The binder covered a largely helical surface on an Arm DNA-binding domain-containing protein from Pseudomonas. Charged and polar side chains filled much of this surface, with a few aromatic rings and alanines among them.

Target sequence: MIDKMPTGVEMNGKQLRIWFIFNGQRCREPLEGISKVNKAAIAYADNKRRTILTEIKEGRFDYAAHFPKSPRAACSQALAALR

Starting antibody Fv: VH: QVQLQQSGADLVRPGASVKLSCTASGFFVSINYMHWVKQRPEQGLEWIGRINPFQGIIKYAPKFQDKATLTADTSSNTAYLQLSSLTSEDTAVYYCGRGGPILSWGQGTTLTVSS VL: DIVMTQSQKLMSTSVGDRVSITCKASQIVLVALAWYQQKPGQSPKPLIYLVSKQFTGVPDRFTGSGSGTDFTLTINNVQSDDLADYFCLQNYSSPDTFGAGTKLELK

Predicted starting complex, target first:
């Protein structure tokens, strides 16, 4: 049996990261506030990703609310307006 | 600094309509999610709806679908809540909000519907 | 509609105490759960969003936890300035819905 992470949840060095598609682009964001990568942290990352996917599908995803320190946060809102 | 400034208290008669305003500073309404929330002492907080001006999507709570109309004016950076066919049940404090979830709140507008 | 239940309507406490306020969703809301503070005559103030993420400027003594349907706001070392109404919000499924609130008061 192969032990694997939930879809779209990955390790980047020692840090958890999620990826998702938004406005036709693959976005990768680290999880803030995670000091230890354990089962609970992975579950939270999975749930956060699934929340984001629902919000994207319903046209209400707020990038800056989910990732306030990300350099993509301000730009992603402007790109959405242009589409 | 982010601020939401709402229009002043209003006293209106039953059967009338009213349009409440919410002017943003420190961010653009055109690229943000704007919400309206009703608060009455006995009924608590009730979400009225959300407008997404950059995608043109408006979502209403079913309870308010025939009562409320949400609009936004990007040139004045203002969101609006129009309430129609007013009754005493519409007497409340109305808040606007920004984000998803709501992370900035206006100061509220007290609407009184009385004959 | 997802019903958010705060079973404690009123909680009495003392300065310095640790208080836990609970919120239960009628359906799974993943991480789309926020907490607000409201004092009389004021608009709500965000405390916690995405279950556990502190809003900017919120003291560290406010923490959020939980998963699935069961969520908790914890206030450590309660201060007199923390006496207010506290309510949760889910924004996973429209319509967004609020808990009825928990009032925190001094003994």
């Amino acid at each position: 049996m192969i032990d694997k992470m939930p879809t779209g949840v990955e390790m980047n060095g020692k840090q958890l990261r999620i990826w998702f598609i938004f406005n036709g682009q693959r976005c990768r964001e680290p999880l803030e506030g995670i000091s230890k990568v354990n089962k609970a942290a992975i579950a939270y990352a999975d749930n956060k990703r699934r929340t984001i996917l629902t919000e994207i599908k319903e046209g209400r995803f707020d990038y800056a609310a989910h990732f306030p320190k990300s350099p993509r946060a301000a730009c992603s809102q402007a790109l959405a307006a242009l589409r | 600094q982010v601020q939401l400034q709402q229009s002043g208290a209003d006293l209106v008669r039953p059967g009338a309509s009213v349009k409440l305003s919410c002017t943003a500073s420190g961010f653009f309404v055109s690229i943000n999610y704007m919400h309206w929330v009703k608060q009455r002492p006995e009924q608590g907080l009730e979400w009225i709806g959300r407008i997404n001006p950059f995608q043109g999507i408006i979502k209403y709570a079913p309870k308010f679908q025939d009562k409320a109309t949400l609009t936004a004016d990007t040139s004045s950076n203002t969101a609006y809540l129009q309430l129609s066919s007013l009754t005493s049940e519409d007497t409340a404090v109305y808040y606007c909000g920004r984000g998803g979830p709501i992370l900035s709140w206006g100061q509220g507008t007290t609407l009184t519907v009385s004959s | 509609d997802i019903v958010m239940t705060q079973s404690q309507k009123l909680m009495s406490t003392s300065v310095g105490d640790r208080v836990s306020i609970t919120c239960k969703a009628s359906q799974i809301v993943l991480v789309a759960l926020a907490w607000y503070q409201q004092k009389p005559g004021q608009s709500p103030k965000p405390l916690i969003y995405l279950v556990s993420k502190q809003f900017t400027g919120v003291p560290d003594r406010f923490t959020g936890s939980g998963s699935g349907t069961d969520f908790t706001l914890t206030i450590n070392n309660v201060q007199s300035d923390d006496l207010a109404d506290y309510f949760c919000l889910q924004n996973y499924s429209s319509p967004d819905t609020f808990g009825a609130g928990t009032k925190l008061e001094l003994k």

All structures and binding effects described here were computed, and none was measured. H: and L: mark the binder's heavy and light chains, each numbered sequentially, and residues without a prefix belong to the target. Each candidate was compared with the working design, the best one up to that point.

## Candidate 1

L:L50K made predicted affinity fall sharply. In CDR-L2, L:Leu50 had rested against His66 while its backbone hydrogen-bonded to Tyr44. The variant gave no reliable model of the complex, but a charged lysine may have been a poor substitute for this compact hydrophobic contact.

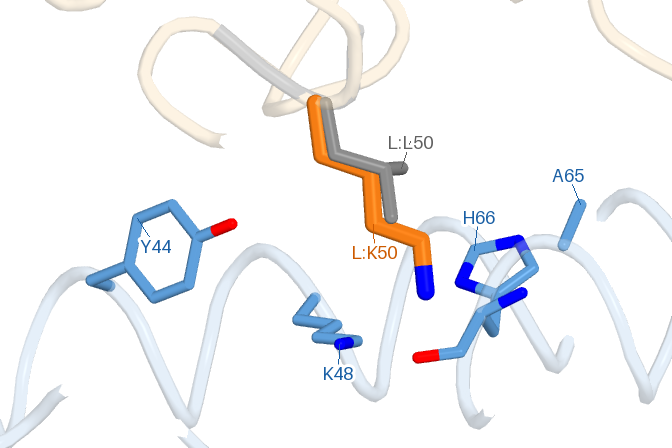
L:L50K laid onto the earlier pose near Tyr44 and His66, with the old side chain gray, the new one orange and target residues blue. These views use one predicted model apiece and draw its polar contacts as dashes; only those that persist from model to model count as bonds in the text.

## Candidate 2

H:L103F was expected to hurt binding badly. The leucine in CDR-H3 had packed against Ala65, and phenylalanine left the binding arrangement uncertain. Its rigid ring may have needed more room than was available.

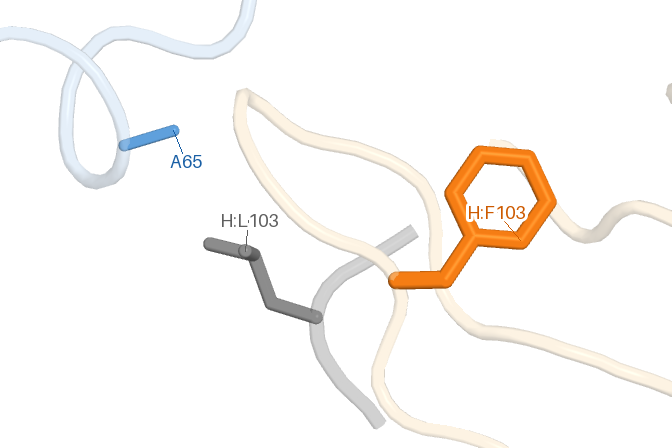
H:L103F overlaid on the earlier pose beside Ala65.

## Candidate 3

L:L30I was predicted to be strongly deleterious. L:Leu30 in CDR-L1 had lain against Asn47 and Arg50 on a target helix, and the variant could not be placed with confidence. Isoleucine is the same size but branches nearer the backbone, which suggested that shape mattered here.

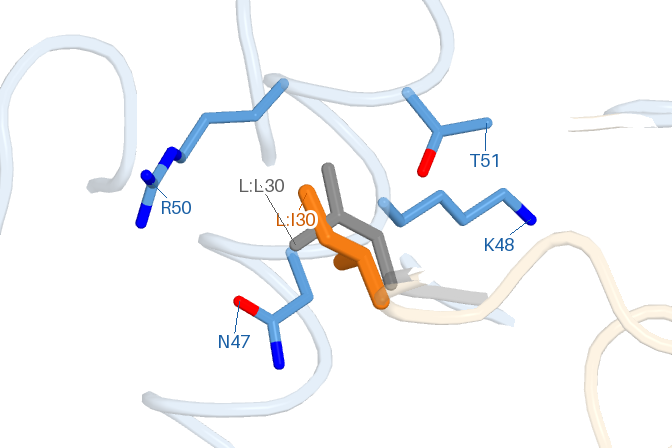
L:L30I overlaid on the earlier pose near Asn47 and Arg50.

## Candidate 4

With H:Y33W/L:L50P, predicted affinity fell steeply. H:Tyr33 in CDR-H1 had covered Arg60, Phe61 and Asp62 and hydrogen-bonded to the Phe61 backbone, while L:Leu50 had engaged Tyr44 and His66. No dependable complex emerged. Either tryptophan's bulk or proline's backbone restriction could have been responsible.

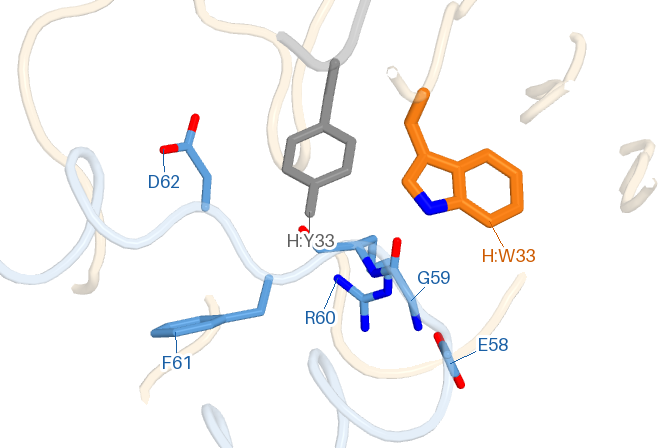
H:Y33W beside Arg60, Phe61 and Asp62.

## Candidate 5

H:F54G/L:Y92W was expected to hurt considerably. H:Phe54 in CDR-H2 had packed on Ala80 and Ala81. L:Tyr92 in CDR-L3 had contacted Thr54, with a backbone hydrogen bond to Arg60. One ring was removed and the other enlarged, and the uncertain model could not separate their effects.

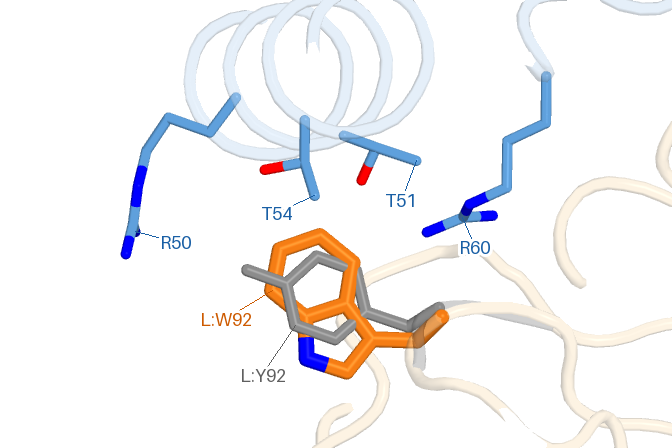
L:Y92W near Thr54 and Arg60.

## Candidate 6

Predicted affinity dropped far with H:R50N. H:Arg50 in CDR-H2 had lain against Arg60 despite their like charges, yet replacing it left no trustworthy complex. Its packing, or its support of nearby binder loops, may have outweighed any repulsion.

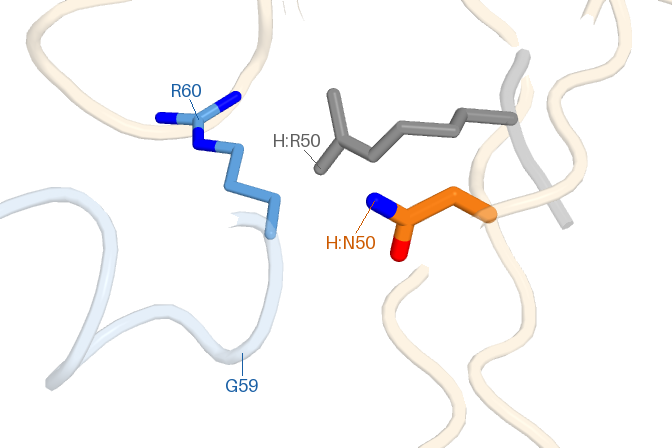
H:R50N beside Gly59 and Arg60.

## Candidate 7

L:Y92K was predicted to be deleterious. Lysine kept the backbone bond to Arg60 but gave up the Thr54 packing without a new contact, and the bond from L:Leu50 to Tyr44 also disappeared. A positive charge may have been unwelcome near Arg60.

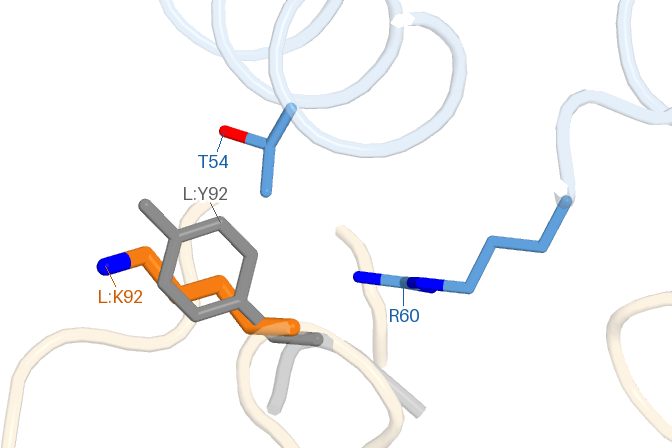
L:Y92K near Thr54 and Arg60.

## Candidate 8

L:Y92W alone made predicted affinity fall sharply. Tyrosine had engaged Thr54 and Arg60, whereas tryptophan, perhaps too bulky there, yielded no convincing complex. This replacement was therefore enough to account for candidate 5, leaving the effect of H:F54G unknown.

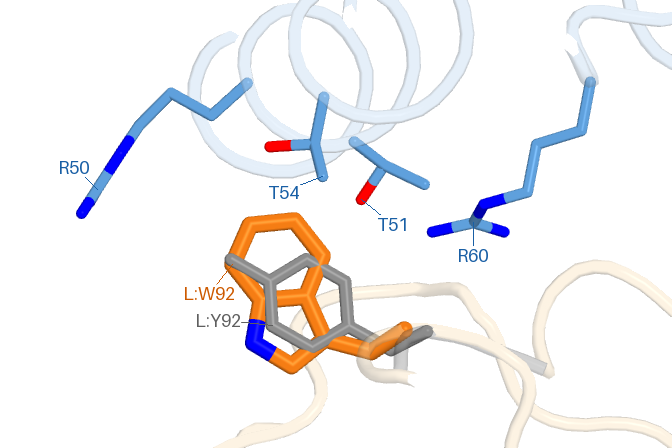
L:Y92W among Arg50, Thr51, Thr54 and Arg60.

## Candidate 9

L:L50I was expected to hurt. Isoleucine still packed on His66, but the backbone bond to Tyr44 was lost. Together with the lysine result, this suggested that the position needed leucine's shape as well as its hydrophobicity.

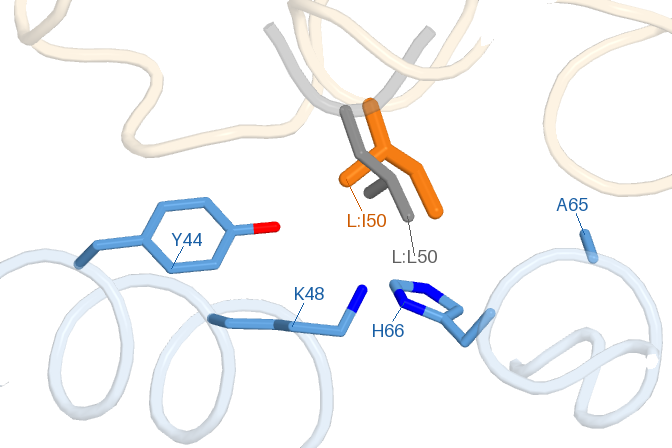
L:L50I near Tyr44 and His66.

## Candidate 10

The pair L:A32M/L:S52D was predicted to be highly deleterious. L:Ala32 in CDR-L1 had only grazed Thr51, as L:Ser52 in CDR-L2 had Tyr44. The variant's placement was unreliable. Crowding by methionine and an aspartate charge near Glu32 were both possible causes.

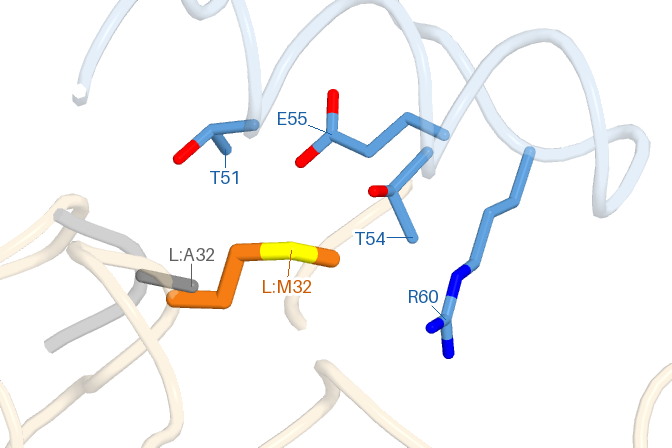
L:A32M near Thr51, Thr54, Glu55 and Arg60.

## Candidate 11

With L:S52F, predicted affinity rose. Where serine had scarcely reached Tyr44, phenylalanine packed against it and against Gly33 and Ile34 in a neighbouring loop. The ring probably covered a nonpolar patch that had gone unused. This became the working design.

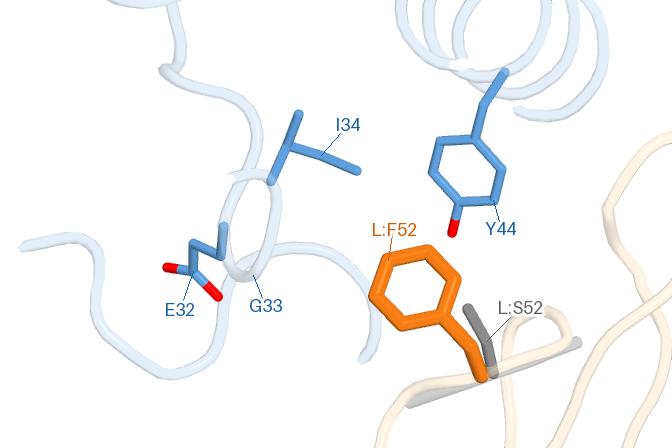
L:S52F beside Gly33, Ile34 and Tyr44.

## Candidate 12

L:A32S lowered predicted affinity. Serine retained alanine's faint contact with Thr51 and brushed Glu55, but made no hydrogen bond to the target. Enclosing an unpaired hydroxyl may have been costly, though such small contact changes explained little.

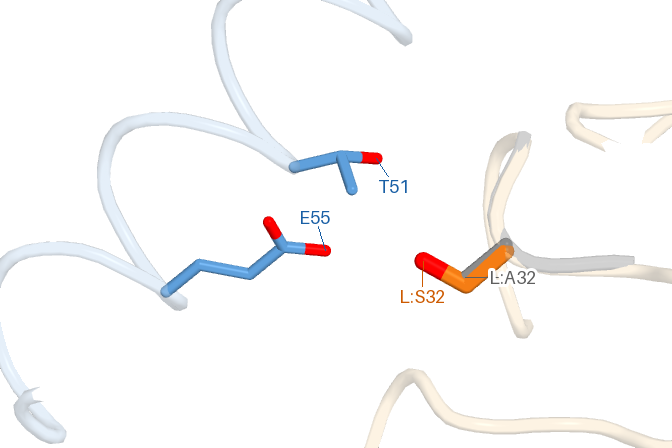
L:A32S near Thr51 and Glu55.

## Candidate 13

L:K53Q was predicted to be beneficial. The lysine in CDR-L2 had formed a salt bridge with Glu32, whereas glutamine only skimmed Glu32, Tyr44 and Lys48. These contacts did not explain the gain, although removing a positive charge near Lys48 may have contributed. The replacement joined L:S52F in the working design.

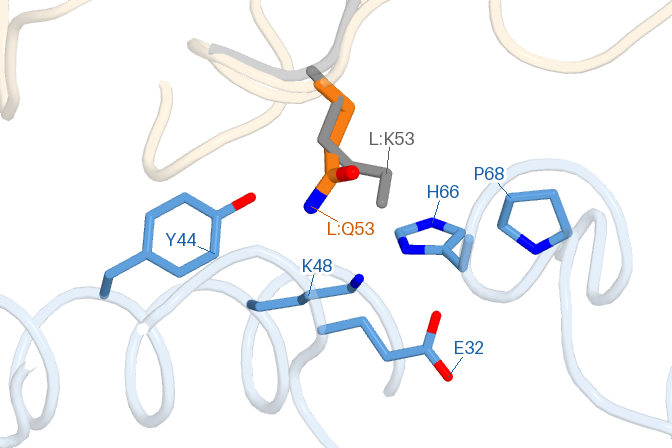
L:K53Q among Glu32, Tyr44 and Lys48.

## Candidate 14

H:G100P was expected to hurt. The backbone of this CDR-H3 glycine had hydrogen-bonded to Asp62, but proline merely grazed Arg60, Asp62 and Ala65. H:Tyr33 also lost its Asp62 packing while gaining a bond to the Gly59 backbone. Proline lacks a backbone NH and restricts the loop, either of which could explain the missing Asp62 bond.

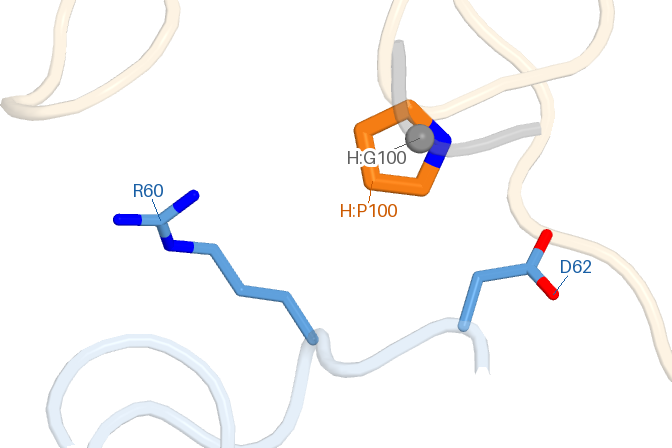
H:G100P beside Arg60 and Asp62.

## Candidate 15

Predicted affinity rose with H:Y33L/L:Y92Q. H:Tyr33 had spanned Gly59 through Asp62 and bonded to the Phe61 backbone, while leucine packed only on Arg60. L:Gln92 exchanged tyrosine's Thr54 contact for packing and a hydrogen bond with Thr51, keeping the backbone bond to Arg60. A neutral amide plausibly suited this polar spot, but neither replacement was tested alone. Both were carried forward.

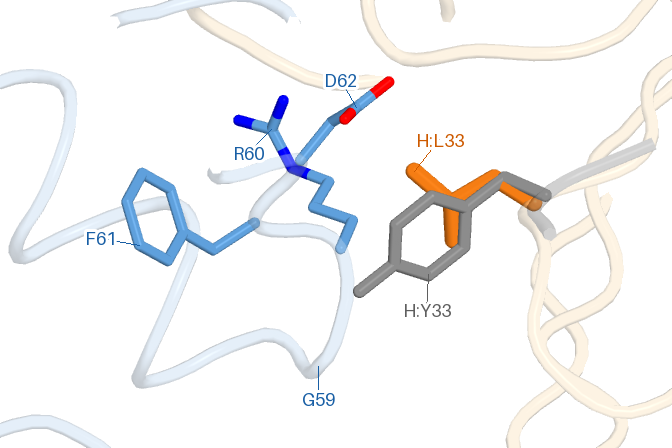
H:Y33L beside Gly59, Arg60, Phe61 and Asp62.

## Candidate 16

L:F52L was predicted to be about neutral. Leucine kept the contacts with Gly33 and Tyr44 but not Ile34. Elsewhere, L:Gln53 gained packing on Glu32, while H:Ile31 lost Ala80 and L:Val51 lost Tyr44. A sizeable hydrophobic side chain seemed sufficient, aromatic or not. The working design kept phenylalanine.

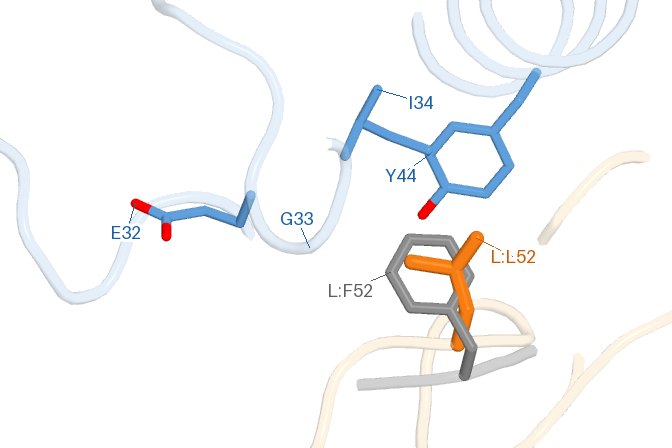
L:F52L near Gly33, Ile34 and Tyr44.

## Candidate 17

H:G100R made predicted affinity fall a long way. Arginine formed a salt bridge with Glu55 and a hydrogen bond with His66, but came close to the like-charged Arg60, and the backbone bond to Asp62 vanished. H:Leu103 and L:Tyr49 both lost their packing on Ala65, H:Ile31 moved from Ala80 to Ala81, and L:Gln53 bonded to the Glu32 backbone. Accommodating the long side chain apparently cost more than its new bonds returned.

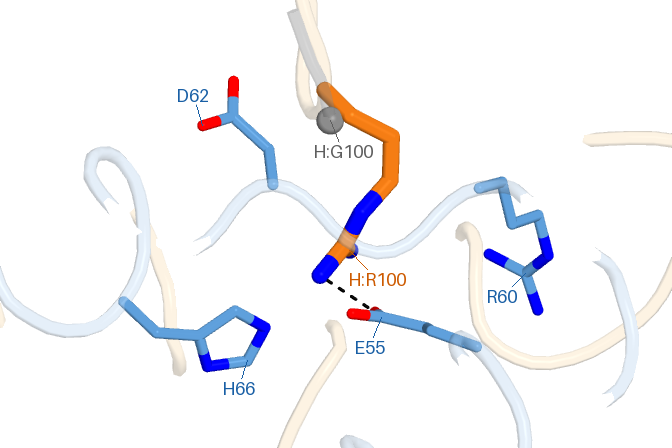
H:G100R among Glu55, Arg60, Asp62 and His66.

## Candidate 18

L:S93M left predicted affinity essentially unchanged. The serine in CDR-L3 had been at the fringe of Arg60, and methionine found no lasting target contact, so the position probably contributed little. Serine was retained.

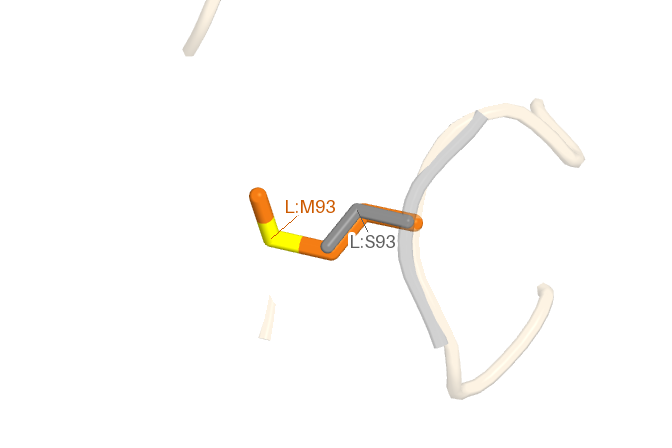
L:S93M, with no target residue near enough to be drawn.

## What the predictions favor

Candidate 15 was the best design overall, carrying H:Y33L/L:S52F/L:K53Q/L:Y92Q. Its predicted binding was far better than that of the starting design, and its interface was modelled with confidence.

Final sequence: VH: QVQLQQSGADLVRPGASVKLSCTASGFFVSINLMHWVKQRPEQGLEWIGRINPFQGIIKYAPKFQDKATLTADTSSNTAYLQLSSLTSEDTAVYYCGRGGPILSWGQGTTLTVSS VL: DIVMTQSQKLMSTSVGDRVSITCKASQIVLVALAWYQQKPGQSPKPLIYLVFQQFTGVPDRFTGSGSGTDFTLTINNVQSDDLADYFCLQNQSSPDTFGAGTKLELK

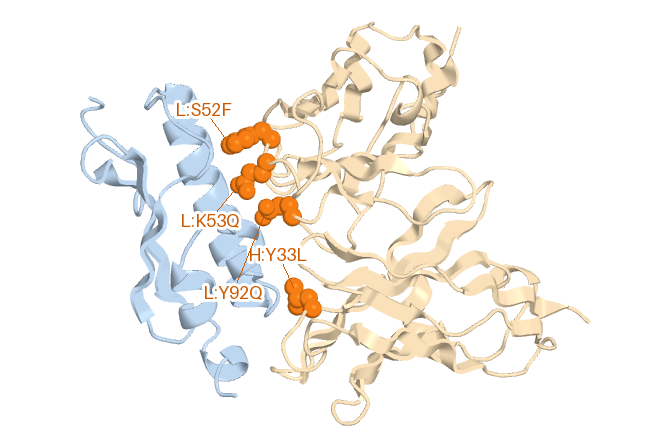
The whole final complex, with the target pale blue, the binder pale orange and the changed side chains as orange spheres.

Along the helix from Tyr44 to Thr51, the predictions favored well-fitted hydrophobic side chains. L:Leu30 and L:Val31 lay on this helix, L:Leu50 linked Tyr44 with His66, and phenylalanine or leucine at L:52 covered Gly33 and Tyr44. Neutral amides suited the polar spots nearby, with L:Gln53 hydrogen-bonding to Lys48 in the final model and L:Gln92 to Thr51, although the latter's benefit was seen only together with H:Leu33.

The loop from Gly59 to Asp62 was held largely through backbone hydrogen bonds. H:Gly100 bonded to Asp62, H:Asn52 to the Gly59 backbone, and the backbones of L:Asn91 and L:Gln92 to Arg60, against which H:Arg50 and H:Leu33 packed. H:Leu103 and L:Tyr49 covered Ala65, while H:Ile31 and H:Phe28 reached Ala80 and Arg83.

The predictions favored keeping glycine at H:100, alanine at L:32 and arginine at H:50. They argued against isoleucine at L:30 or L:50, larger aromatics at H:103 or L:92, and new positive charges at L:50, L:92 or H:100. Salt bridges were a poor guide to predicted affinity, which rose when the one to Glu32 was removed and fell when one to Glu55 came at the expense of existing contacts.